Side-chain swaps in a nanobody modelled against a transcriptional regulator

The starting design is a 114-residue nanobody (VHH) that has no reliably predicted position on its target, a transcriptional regulator, of which the sequence here may be a single domain. All structures and outcomes below are computed, and none has been tested in the laboratory.

Target sequence: MSSPTEATIIRIEEDQTLRYLEGFKLVVDTLMENLIESDLVIFKMRFLEAGMTWEDVAEKLNKTTRYINSRRKVIAKRFIELKGY

Starting design: QVQLQESGGGLVQAGGSLRLSCAASGSVSRLALMGWYRQAPGKQREFVAISIAGSTLYAGSVKGRFTISRDNAKNTVYLQMNSLEPEDTAVYYCNVTKRGREYWGQGTQVTVSA

Folding the sequences together gives this model.
Amino acid sequence: MSSPTEATIIRIEEDQTLRYLEGFKLVVDTLMENLIESDLVIFKMRFLEAGMTWEDVAEKLNKTTRYINSRRKVIAKRFIELKGY
Amino acid sequence: QVQLQESGGGLVQAGGSLRLSCAASGSVSRLALMGWYRQAPGKQREFVAISIAGSTLYAGSVKGRFTISRDNAKNTVYLQMNSLEPEDTAVYYCNVTKRGREYWGQGTQVTVSA
Repeated sequence: MSSPTEATIIRIEEDQTLRYLEGFKLVVDTLMENLIESDLVIFKMRFLEAGMTWEDVAEKLNKTTRYINSRRKVIAKRFIELKGY
Repeated sequence: QVQLQESGGGLVQAGGSLRLSCAASGSVSRLALMGWYRQAPGKQREFVAISIAGSTLYAGSVKGRFTISRDNAKNTVYLQMNSLEPEDTAVYYCNVTKRGREYWGQGTQVTVSA
């Protein structure tokens, strides 16, 4: 273990990181509760399990890239609104 | 290294039901995208249903008639197809997408007679 001062600083930084991650999780959970189902699936494909590019999502759902880009903007706007910007 | 085995296809009269199964072998996350696609003769393969991380999505033409479900303990996804119509005649493919990789089954034929 590091010195008492260094250990205290590390603990403070870990607490701040945890609070940030908890806040981020709340925003993401709230976003997912408020998206319509088609946008929720798009979000999950891009960011959670499937690891797909936006182009991959369009192809998978038989949609144009223009359609996916419009939904991407809606998802981003909802996230920004929930984060308080 | 995911291998997919579909089953449950066959011939059915219009208005009937079929249940398709797709068993995945290998390492498949219970949060991976699993879904069903179909290809009728002379047409492009089309999306039917997707299950990802507790959410589902259906093509408009099958919504209310088809139900996707999955059993994560068995690494199996199902497609319950009710009120079948001749337009549902196609080869049905199971698909798993995991971190940029896609896995497809061999397909199972569904034929709906008038």

Residues are numbered sequentially along each chain, without an antibody numbering scheme. Each mutant carries one swap in the nanobody and is compared with the running best, which is initially the starting design.

I50W, in CDR2, is predicted to weaken binding. The swap replaces a branched aliphatic side chain with a much larger indole ring. Neither version of the nanobody settles into a dependable pose, so the loss cannot be traced to a contact.

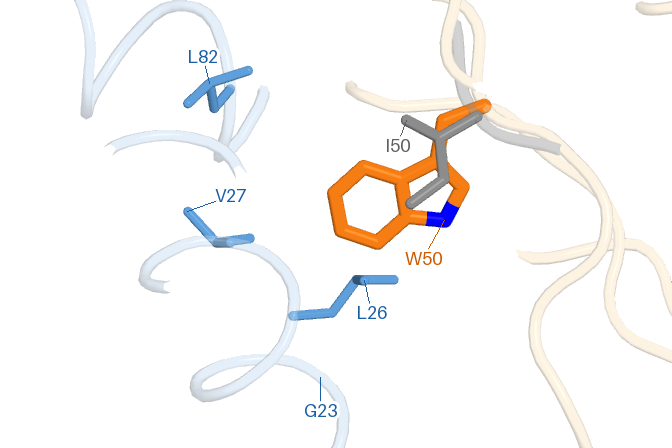
I50W near target Gly23, Leu26, Val27 and Leu82, with the old binder laid onto the new pose and, as in all close-ups, the old side chain gray, the new one orange and target residues blue. Only one of the repeated predictions is pictured each time, with dashes for its possible hydrogen bonds; the text goes by what most predictions agree on, which may be fewer bonds.

L33V, in CDR1, leaves predicted binding about the same. Valine keeps the position nonpolar while shortening it by one carbon. The placement on the target remains uncertain, and the starting design stays the running best.

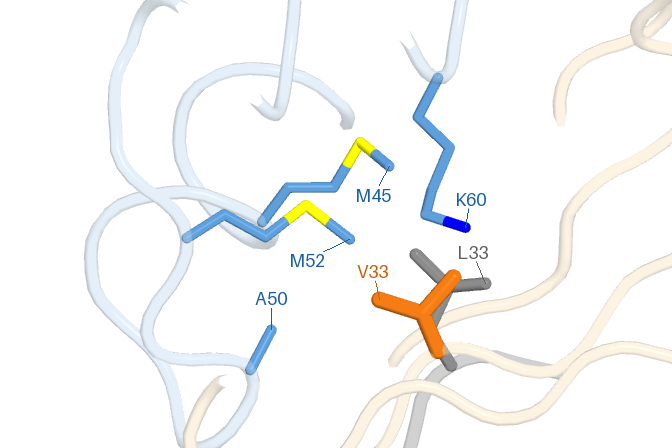
L33V with target Met45, Ala50, Met52 and Lys60.

I52W, in CDR2, gives a poorer predicted binder. Tryptophan offers more hydrophobic surface than isoleucine, but needs room for a broad, rigid ring. With no trustworthy pose before or after, it is unclear whether space is the problem.

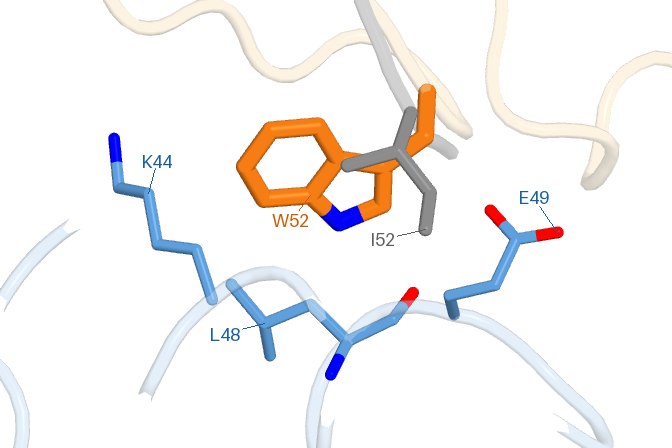
I52W near target Lys44, Leu48 and Glu49, with the old binder laid onto the new pose.

With L57R, also in CDR2, binding is predicted to weaken. A nonpolar side chain becomes a long, positively charged one, which is costly to bury without a partner. The complex is still too ill-defined to show whether that applies here.

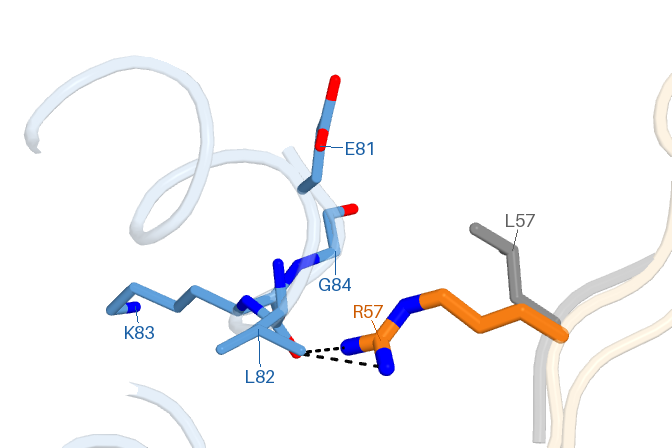
L57R near target Glu81, Leu82, Lys83 and Gly84, with the old binder laid onto the new pose.

The S55R mutant is a poorer predicted binder than the running best. Arginine adds length and charge where CDR2 had a small hydroxyl group. Neither residue can be assigned a reliable partner on the target.

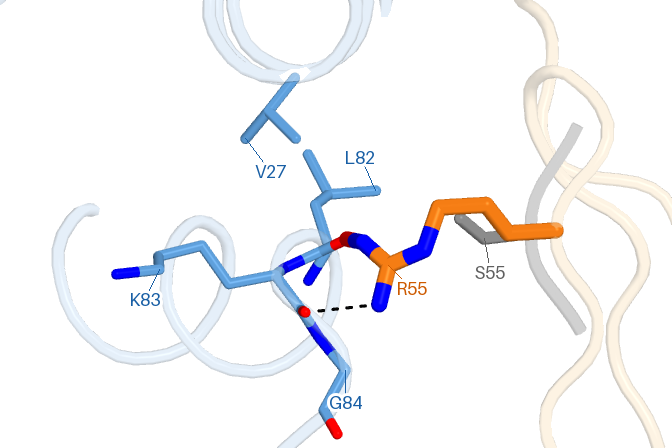
S55R near target Val27, Leu82, Lys83 and Gly84, with the old binder laid onto the new pose.

L33E is predicted to weaken binding. Since valine is tolerated at this CDR1 position and glutamate is not, the site may prefer a nonpolar side chain. That inference rests on the outcomes alone, as the pose is unresolved in each case.

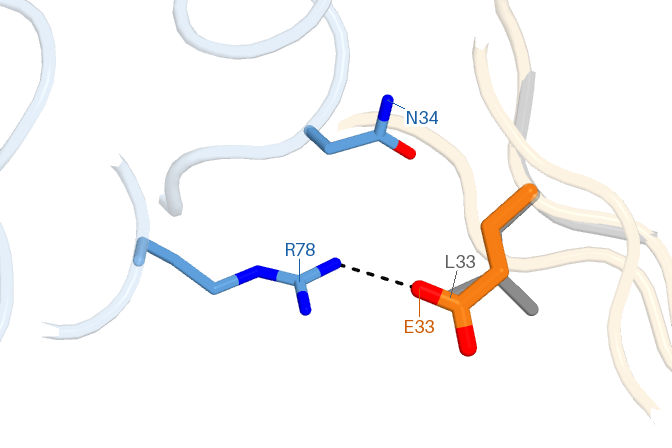
L33E near target Asn34 and Arg78, with the old binder laid onto the new pose.

I52Y yields a poorer predicted binder, again without a settled pose. Both aromatic replacements now fall below isoleucine, which suggests that a large ring does not suit this part of CDR2.

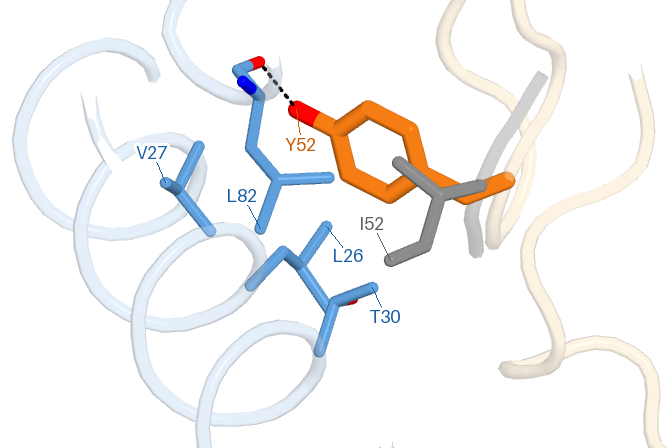
I52Y near target Leu26, Val27, Thr30 and Leu82, with the old binder laid onto the new pose.

For T56G, the prediction is weaker binding. Glycine removes the side chain and allows the CDR2 backbone more freedom, which could loosen the loop. No dependable contacts are available to test that idea, and the starting design remains the running best.

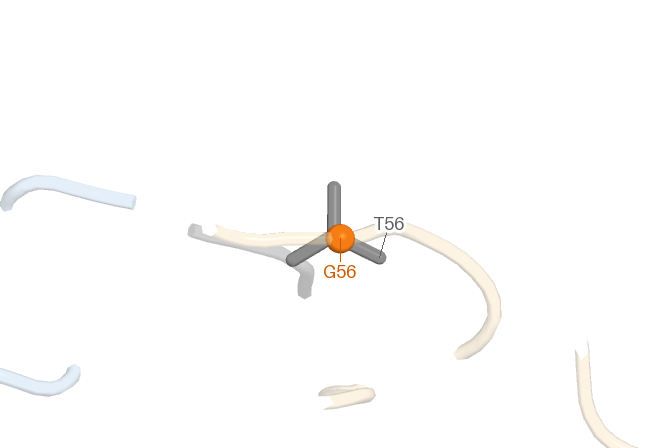
T56G, with the old binder laid onto the new pose and no target residue close enough to be drawn.

K98Y, in CDR3, is predicted to strengthen binding. The design with Lys98 has no defined placement, whereas the mutant takes up a pose in which Tyr98 rests against Glu49, in a loop of the target. A flat ring can lie along the nonpolar stem of a glutamate, and may give the nanobody a steadier foothold than a flexible lysine does. This mutant becomes the running best.

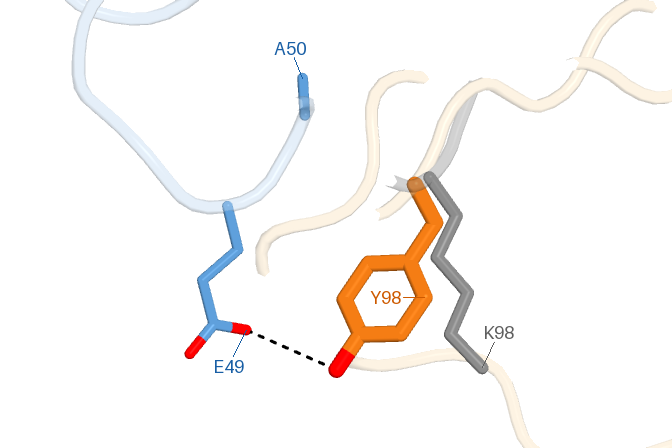
K98Y with target Glu49 and Ala50.

Y98R makes a poorer predicted binder. The contact between Tyr98 and target Glu49 disappears along with the defined pose. Although a positive charge might seem the natural match for a glutamate, lysine and arginine both fare worse than tyrosine, suggesting that ring packing matters more here. Tyr98 is kept.

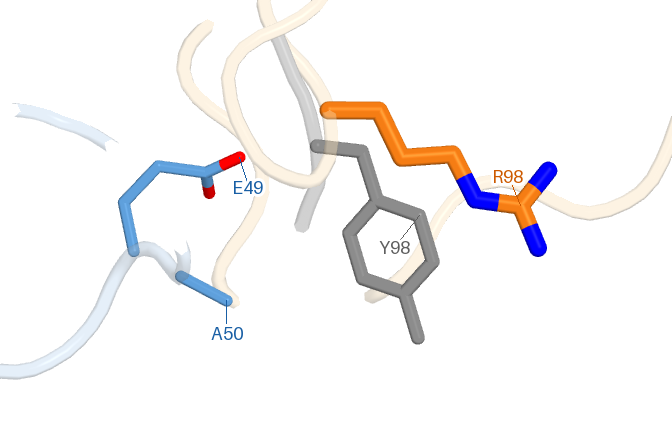
Y98R with target Glu49 and Ala50.

With A32D, in CDR1, binding is predicted to strengthen. Ala32 has no consistent contact with the target, while Asp32 sits close to target Glu49, a pairing of negative charges that would normally be unfavorable. Elsewhere, the nanobody's Leu33 and Thr97 gain packing against Glu49, and Ile52 takes over from Ile50 in touching target Val41. The benefit may come from this resettling of the interface, since the aspartate's own charge does not explain it. The swap joins K98Y in the running best.

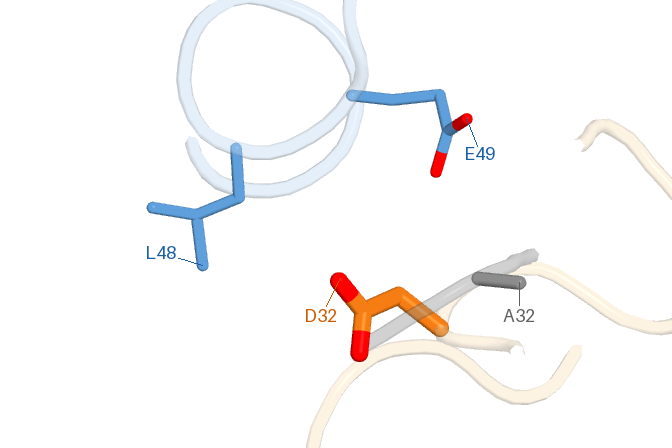
A32D with target Leu48 and Glu49.

The L31K mutant, altered at the neighboring CDR1 position, is a better predicted binder. Leu31 makes no lasting contact, and Lys31 only grazes target Glu49. The clearer changes lie elsewhere: the nanobody's Leu33 gains a backbone hydrogen bond to Glu49 and packs against target Lys60, while the contact with target Val41 passes back from Ile52 to Ile50. The effect therefore looks indirect, perhaps because a positive charge eases the crowding of nearby acids or shifts the loop. L31K is carried forward.

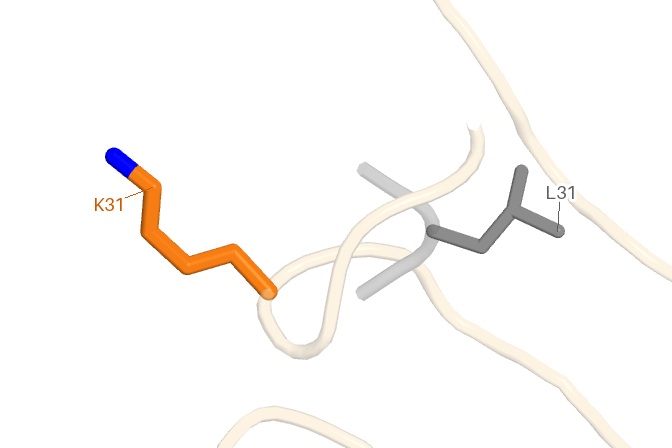
L31K, with the old binder laid onto the new pose and no target residue close enough to be drawn.

T97F, in CDR3, is predicted to strengthen binding. Thr97 touches target Glu49 and Met52. Phe97 keeps these contacts and extends to Gly51, Asp56 and Lys60, spanning the target's loop and the helix that follows it. The ring plausibly covers a surface that threonine is too small to fill, formed by the methionine, the exposed glycine backbone and the carbon stems of the charged residues. The running best is now K98Y+A32D+L31K+T97F.

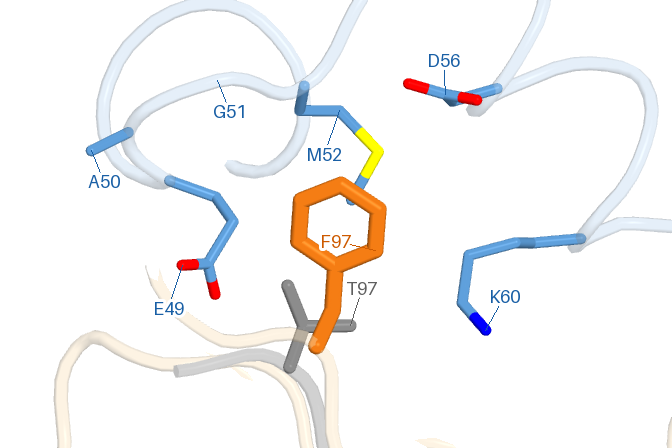
T97F with target Glu49, Ala50, Gly51, Met52, Asp56 and Lys60.

N95S, also in CDR3, has little effect on predicted binding. Ser95 forms a hydrogen bond to target Lys60 just as Asn95 does, although the nanobody's Phe97 no longer packs against that lysine. Either small polar side chain appears able to serve as the acceptor. The running best retains Asn95.

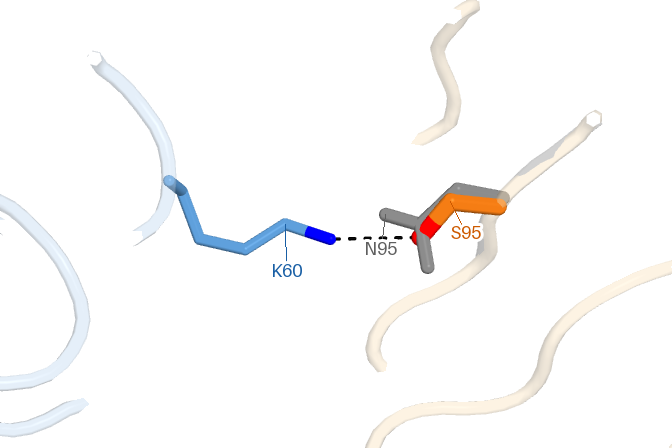
N95S with target Lys60.

F97V produces a far poorer predicted binder. Phe97 lies across the target from Glu49 and Met52 to Asp56 and Lys60, but with valine the nanobody no longer has a reliable pose at all. Valine is nonpolar yet similar in size to the earlier threonine, so hydrophobicity alone seems insufficient without the ring's reach. Phe97 stays.

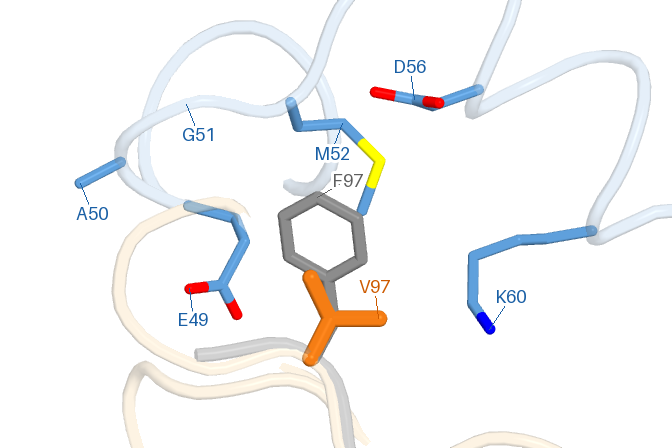
F97V laid onto the earlier design's pose, with target Glu49, Ala50, Gly51, Met52, Asp56 and Lys60.

F97Y is predicted to weaken binding. Tyr97 still meets target Glu49, Met52 and Lys60 but loses Gly51 and Asp56. The nanobody's Leu33 gains packing against Glu49 as Asp32 loses it, and the backbone hydrogen bond from nanobody Gly100 to target Ala50 breaks. The extra hydroxyl probably prevents the ring from seating as phenylalanine does, disturbing the neighboring contacts. The running best is unchanged.

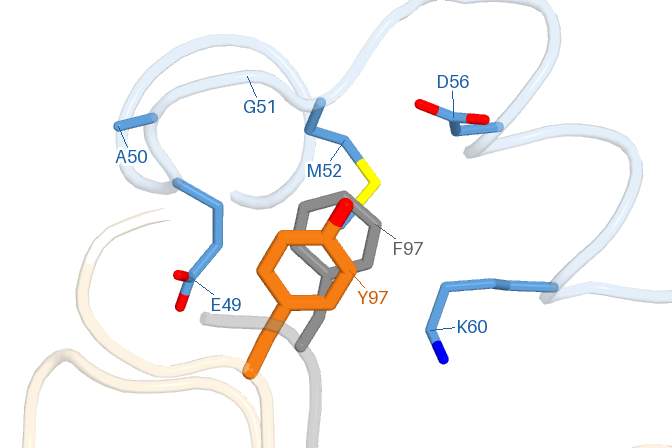
F97Y with target Glu49, Ala50, Gly51, Met52, Asp56 and Lys60.

With I52T, binding is predicted to weaken sharply. In the running best, Ile52 lies against Lys44 and Met45 on a target helix, and the smaller, more polar threonine leaves the complex without a dependable pose. Together with the earlier tryptophan and tyrosine mutants, this suggests a need for a medium-sized aliphatic side chain, though those were tried before any pose had formed. Ile52 is retained.

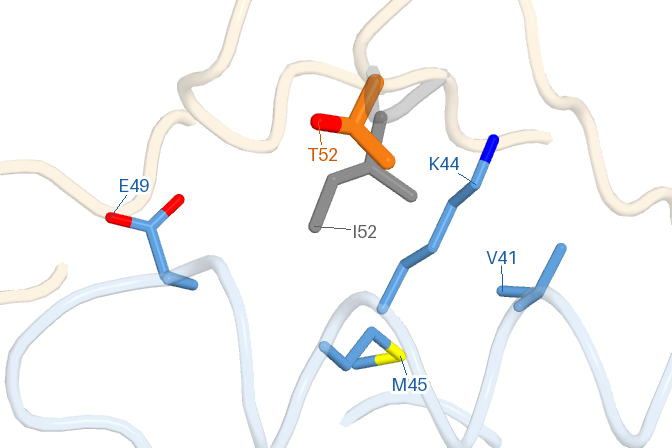
I52T laid onto the earlier design's pose, with target Val41, Lys44, Met45 and Glu49.

The S55Q mutant is a poorer predicted binder. Ser55 both touches target Lys44 and forms a hydrogen bond to it. Gln55 still packs there and also reaches target Leu40, but the hydrogen bond is gone. Added contact apparently does not make up for a well-placed hydroxyl, which is consistent with the earlier result for the long arginine. Ser55 is kept.

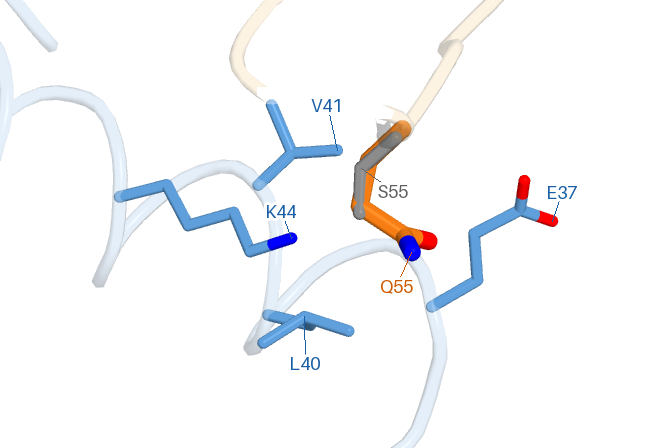
S55Q with target Glu37, Leu40, Val41 and Lys44.

The best design overall is K98Y+A32D+L31K+T97F. It is a far better predicted binder than the starting design, although its modelled interface carries only moderate confidence.

Final design: QVQLQESGGGLVQAGGSLRLSCAASGSVSRKDLMGWYRQAPGKQREFVAISIAGSTLYAGSVKGRFTISRDNAKNTVYLQMNSLEPEDTAVYYCNVFYRGREYWGQGTQVTVSA

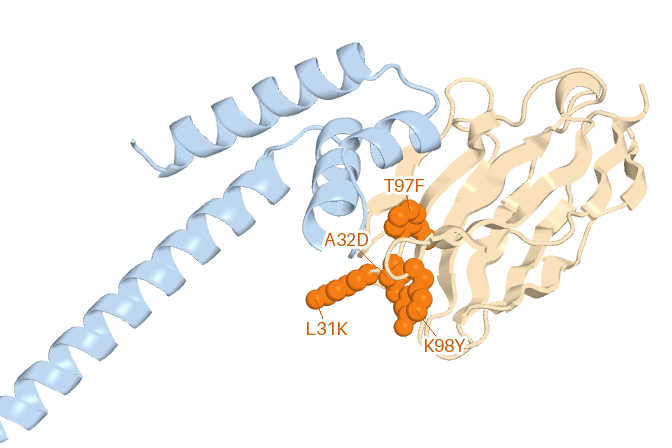
The whole final complex, with the target pale blue, the binder pale orange and the side chains that differ from the start as orange spheres.

On this target, the predictions favor a binder that covers the helix from Glu37 to Leu48, the loop from Glu49 to Met52, and the region around Lys60. Against the helix they favor aliphatic side chains in CDR2: Ile50 on target Val41 and Met45, Ile52 on Lys44 and Met45, and Leu57 on Ser38, Val41 and nearby Leu61. The nanobody's Ser55 and the backbone of Ala53 hydrogen-bond to target Lys44. Over the loop, the preferred residue is phenylalanine at binder position 97, supported by backbone hydrogen bonds from binder Gly100 to target Ala50 and from binder Leu33 to target Glu49.

Target Lys60 is met by a nonpolar side chain at binder position 33, a small hydrogen-bond acceptor at 95 and a salt bridge from Glu102. The framework also takes part, though these positions were not varied: Tyr37 contacts target Lys60, Phe47 contacts Leu61 and Asn62, and Lys63 pairs with Glu37. The predictions further favor Tyr98, Asp32 and Lys31 in the binder, but the last two seem to act indirectly, and Tyr98 is not among the final design's main contacts.

The swaps to avoid, by these predictions, are a small or hydroxyl-bearing residue at binder position 97, threonine at 52, a long side chain at 55 and a positive charge at 98. With less structural support, because no pose had yet formed, they also disfavor large aromatic rings at 50 and 52, glutamate at 33, arginine at 57 and glycine at 56.